# Nanobody substitutions against an AsnC family transcriptional regulator

The target is an AsnC family transcriptional regulator from *Pararhodobacter oceanensis*.

Target sequence: MQCVFVQFRCTPGKTYEVATAIYDREIVSELFSTSGDWDLIAKVYIPDDADVGHYLSENLFDVPHISRTLTTMTYKAF

Starting nanobody, numbered sequentially along the chain: QVQLVESGGGLVQPGGSLRLSCVDSRSISDKYVDNWYRQAPGKERELVAALIGRTAIIYADSVKGRFTISRDNAKNTVYLQMRDLKPEDTAVYYCNLYPPGRREDAPWGQGTQVTVSS

All structures and binding outcomes here come from computation rather than measurement.

## CDR3 beside target D24

The first design carries G101A in the binder's CDR3, and predicted affinity falls sharply against the template (the best design so far, here the starting nanobody). G101 hydrogen bonds through its backbone to D24, a helix residue of the target. With alanine, no reliable binding pose emerges. Since only a methyl group is added, the loop may depend on glycine's small size or backbone freedom.

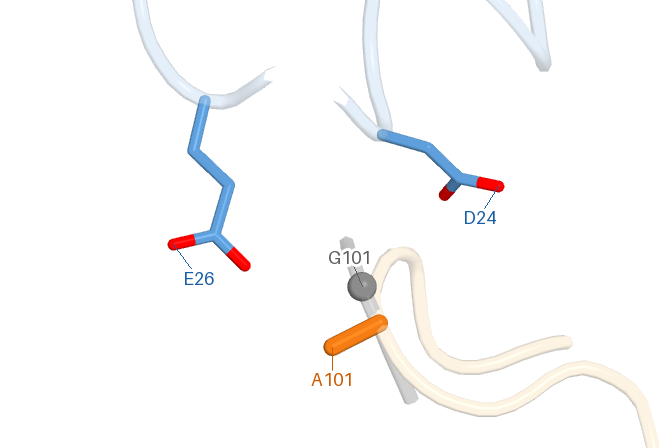
G101A beside target D24 and E26, with the old side chain in gray, the new one in orange and target residues in blue. Only one of the repeated predictions is pictured each time, with dashes for its possible hydrogen bonds; the discussion ignores those that don't recur across predictions.

With G101Q in place, the binder is expected to bind far worse than the template. Glutamine could in principle offer target D24 a hydrogen bond of its own, but the modelled complex is too uncertain to show whether even the original backbone bond survives. Glycine stays.

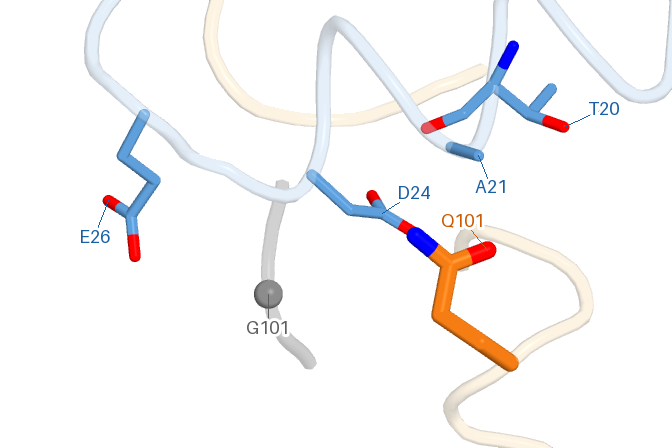
G101Q laid onto the earlier design's pose, with target T20, A21, D24 and E26.

## CDR2 along the target strand

A56L gives about the same predicted binding as the template and is not carried forward. Binder A56 makes a backbone-to-backbone hydrogen bond with target L31 and rests against L31 and F32. Leucine also reaches target S33 and L40, but that backbone bond disappears. So do the bond from binder I57 to target S33 and the contact of binder I52 with target A19. The extra packing seems only to offset these losses.

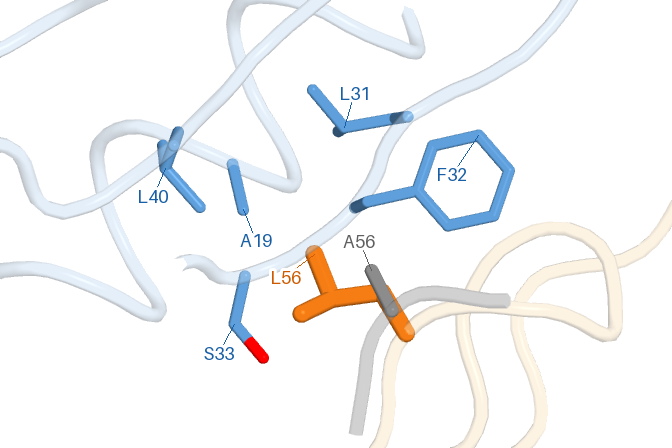
A56L with target A19, L31, F32, S33 and L40.

## CDR1 and CDR3 around the target helix

Relative to the template, N35Y makes the nanobody a much poorer predicted binder. N35, in CDR1, both hydrogen bonds to target Y16 and lies against it, whereas the tyrosine variant cannot be placed with confidence. A large ring probably does not fit where the short amide does.

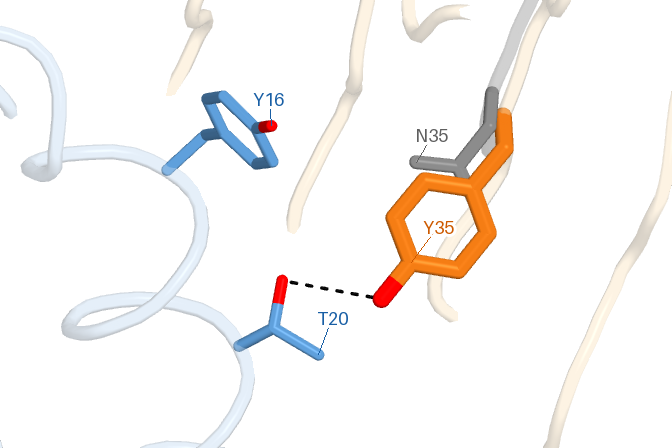
N35Y with target Y16 and T20.

Next is G101R, and modelled affinity worsens. Arginine keeps the backbone hydrogen bond to target D24, adds a bond to that residue's backbone, packs against it and forms a salt bridge with target E26. Binder P100 also gains contact with E26. These gains do not explain the decline, though they may partly repay a cost of replacing glycine.

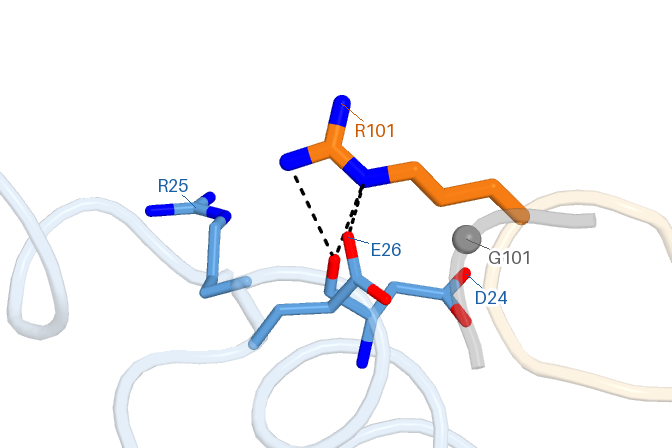
G101R with target D24, R25 and E26.

With G101S, the binder is predicted to bind far worse than the template. Where glycine has a defined backbone bond to target D24, serine yields no dependable pose. A small polar side chain thus fares as badly as a small nonpolar one, which suggests that polarity is not the issue.

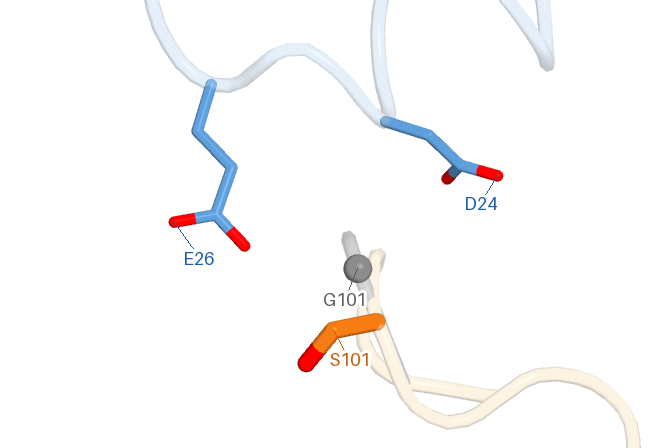
G101S with target D24 and E26.

Y32F in CDR1 produces essentially equivalent computed binding, so the template keeps tyrosine. Either ring only grazes target Y23. The hydroxyl that this substitution removes appears to do little at the interface.

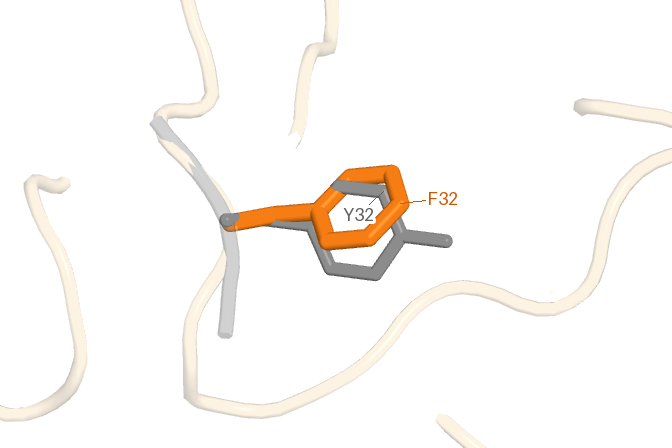
Y32F, with no target residue near enough to be drawn.

P100K makes the nanobody a better predicted binder, and this design becomes the template. Proline, in CDR3, simply rests against target Y23. Lysine preserves that packing and adds hydrogen bonds to the backbone of target Y23, R25 and V28, where the helix gives way to a loop. Helix ends often expose carbonyl oxygens, and an amino group on a long, flexible side chain is a plausible match for them.

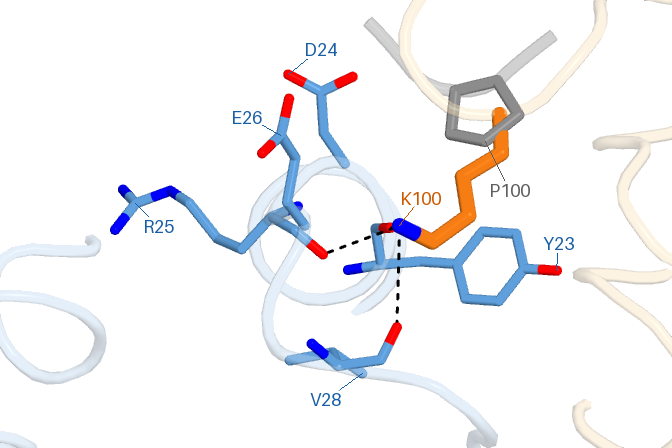
P100K with target Y23, D24, R25, E26 and V28.

## CDR2 and CDR1 across strand and helix

The next design introduces T55S in CDR2. Predicted affinity improves, and S55 joins K100 in the template. Both threonine and serine lie against target F32 and share a backbone hydrogen bond with target S33, but serine gives up threonine's bond to the backbone of target L31. The contacts alone do not account for the gain. Perhaps an unbranched side chain sits more easily against the strand.

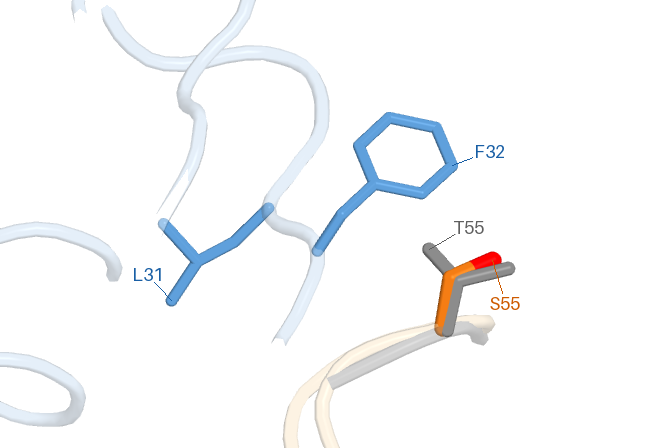
T55S with target L31 and F32.

With N35L in place, the binder is expected to bind much more weakly than the template. Leucine is close to asparagine in size, but its side chain cannot hydrogen bond to target Y16, and no convincing pose is found. Taken with N35Y, this suggests that the position needs to be both compact and polar.

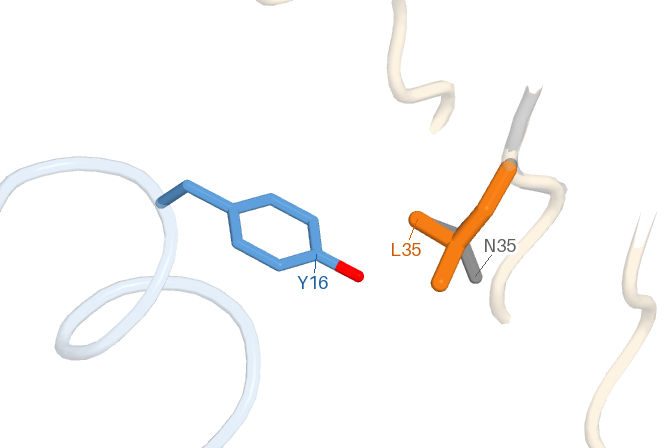
N35L laid onto the earlier design's pose, with target Y16.

G53Y, compared with the template, produces far looser predicted binding. G53 in CDR2 only brushes target Y23, yet with tyrosine there the complex has no trustworthy arrangement. The ring may crowd the interface, or the loop may need glycine to turn. A residue with little direct contact is not necessarily free to change.

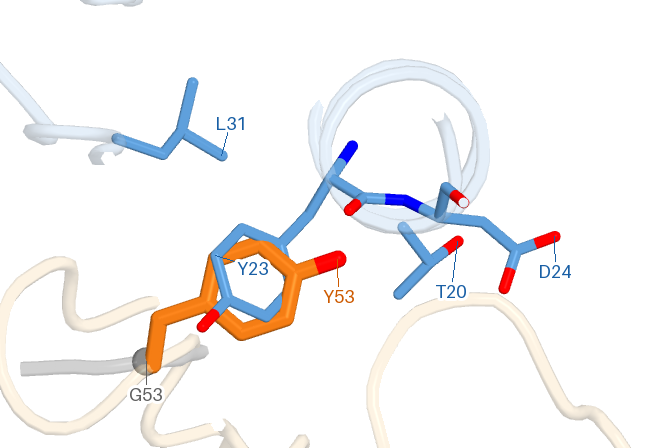
G53Y laid onto the earlier design's pose, with target T20, Y23, D24 and L31.

Relative to the template, S55G makes a much poorer binder in the prediction. Serine's packing against target F32 and its backbone bond with S33 give way to glancing contact with L31, F32 and S33. Binder K100 also loses its bond to the backbone of target R25. Smaller is evidently not always better here: glycine probably leaves too little to pack and too much flexibility to hold the strand pairing.

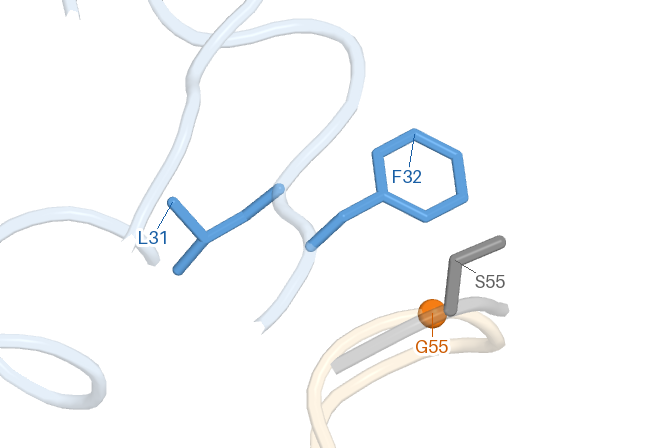
S55G with target L31 and F32.

## CDR3 at the end of the helix

The next substitution is K100F, and computed affinity drops steeply. Lysine packs against target Y23 and bonds to the backbone of Y23, R25 and V28, while the phenylalanine design has no well-defined pose. The ring cannot donate those hydrogen bonds. Proline cannot either, yet it supports a pose, so aromatic bulk is probably an additional problem.

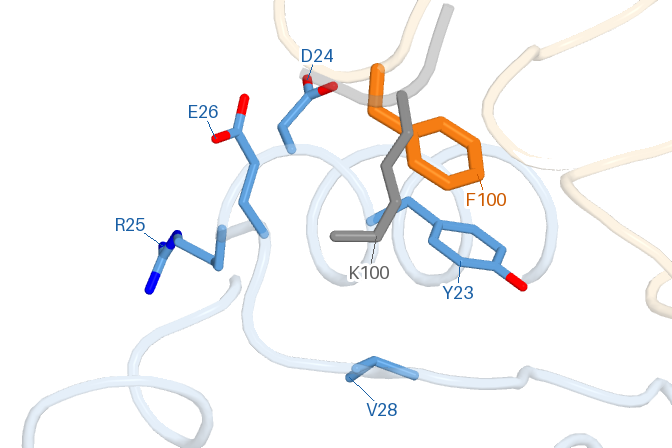
K100F with target Y23, D24, R25, E26 and V28.

With G101Q, now on the template containing S55 and K100, the binder is again predicted to bind far worse. Glycine's backbone bond to target D24 gives way to an uncertain pose, as before. The gains elsewhere do not appear to make this position more tolerant.

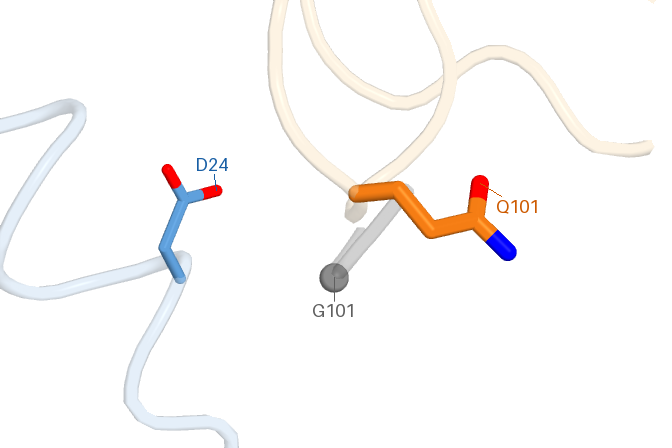
G101Q with target D24.

G101L produces much looser modelled binding than the template. Leucine retains the backbone bond to target D24 and packs against D24 and E26, but hydrogen bonds vanish elsewhere: binder Y37 to target Y16, binder S55 to target S33, and binder K100 to target R25. Making room for a side chain here may shift the whole nanobody, trading distant contacts for local ones.

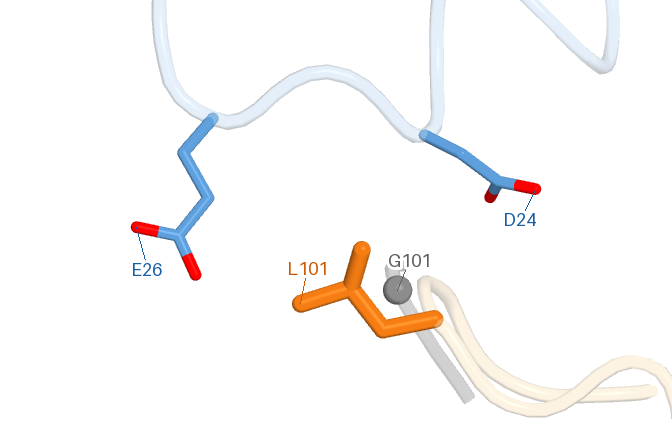
G101L with target D24 and E26.

The reversion K100P makes the nanobody a poorer predicted binder than the template, so lysine stays. Proline still rests on target Y23 but lacks the bonds to the backbone of Y23, R25 and V28. A new backbone hydrogen bond from binder K31 to target Y23 apparently does not compensate. Lysine is therefore favored over proline with either threonine or serine at position 55.

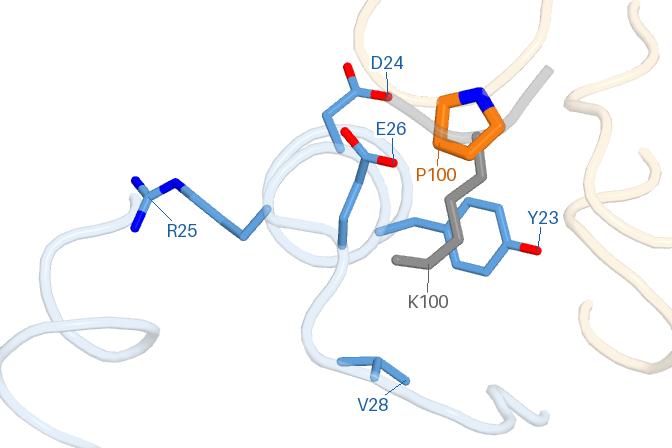
K100P with target Y23, D24, R25, E26 and V28.

Next comes R102Y, and predicted affinity worsens greatly. R102 only skims target D24, and tyrosine makes no consistent target contact. The change shows up at binder K100, which gains packing against target D24 but loses its bonds to the backbone of Y23 and R25. R102 may matter indirectly, by supporting the loop shape that aims the lysine.

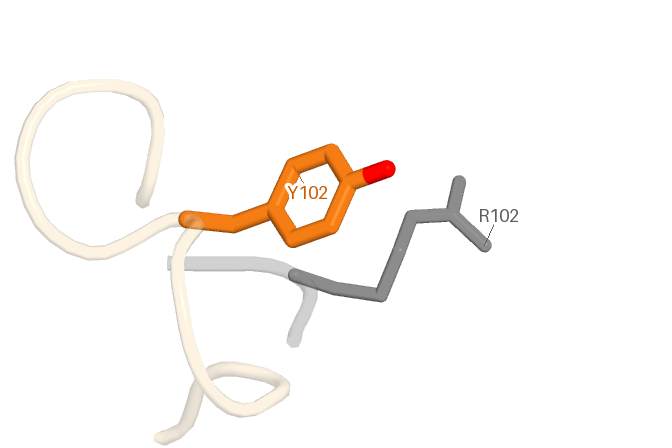
R102Y with the old binder laid onto the new pose and no target residue near enough to be drawn.

With Y98R in place, the binder is expected to bind better than the template, and the substitution is kept. Tyrosine has only marginal contact with target T20, whereas arginine forms a salt bridge with target D24. Binder R103 gains a salt bridge to D24 as well. The likely benefit is better charge pairing around this acidic helix residue, achieved with G101 left intact.

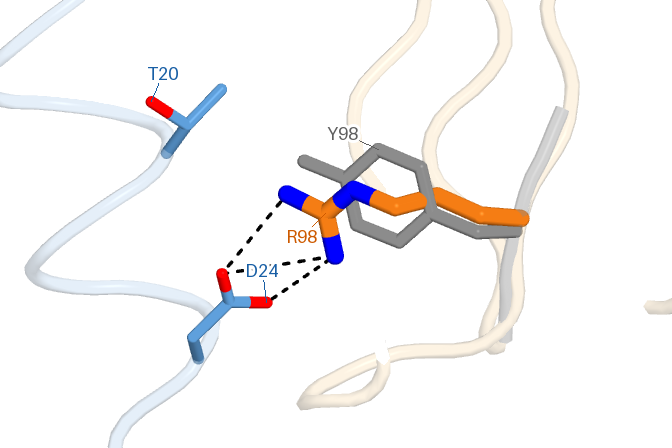
Y98R with target T20 and D24.

## The interface as a whole

The best design overall is T55S+Y98R+P100K. It is predicted to bind far better than the starting nanobody, and its interface is modelled with confidence.

Final sequence: QVQLVESGGGLVQPGGSLRLSCVDSRSISDKYVDNWYRQAPGKERELVAALIGRSAIIYADSVKGRFTISRDNAKNTVYLQMRDLKPEDTAVYYCNLRPKGRREDAPWGQGTQVTVSS

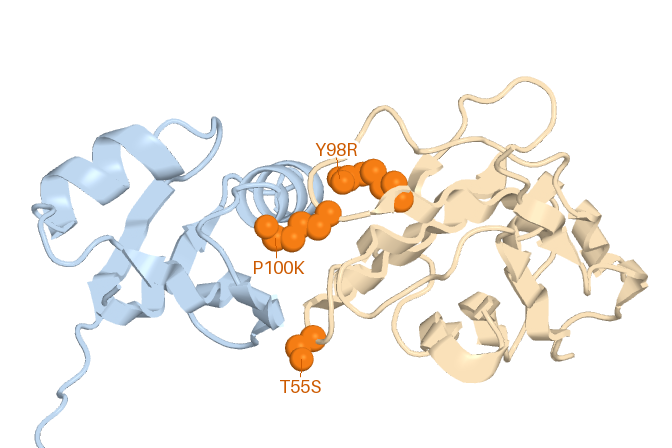
The whole final complex, with the target in pale blue, the binder in pale orange and side chains that differ from the start as orange spheres.

At the end of the target helix, the predictions favor well-placed positive side chains in CDR3. Lysine at binder position 100 reaches the backbone of target Y23, R25 and V28, while arginines at 98 and 103 pair with target D24, and R103 also bonds to T20. Placement matters, since arginine at 101 forms a salt bridge and still does worse than glycine.

Along the target strand, they favor backbone hydrogen bonds from binder positions 55 to 57 to target L31 and S33. Serine does best of the residues tried at 55, and alanine suffices at 56, where leucine brings no net gain. Binder R54 forms a salt bridge with target E30 in the final model, though no substitution tests it.

At target Y16, the preferred partner is a compact, polar N35, accompanied by a hydrogen bond from binder Y37 and nonpolar packing from L47, A50 and I58. Binder V33 and I52 cover target Y23. Apart from N35, these roles rest on modelled contacts alone.

The predictions argue against replacing binder G101, putting an aromatic ring at 35, 53, 100 or 102, using leucine at 35, or trimming 55 to glycine. They favor new contacts that leave the backbone hydrogen bonds across the rest of the interface in place.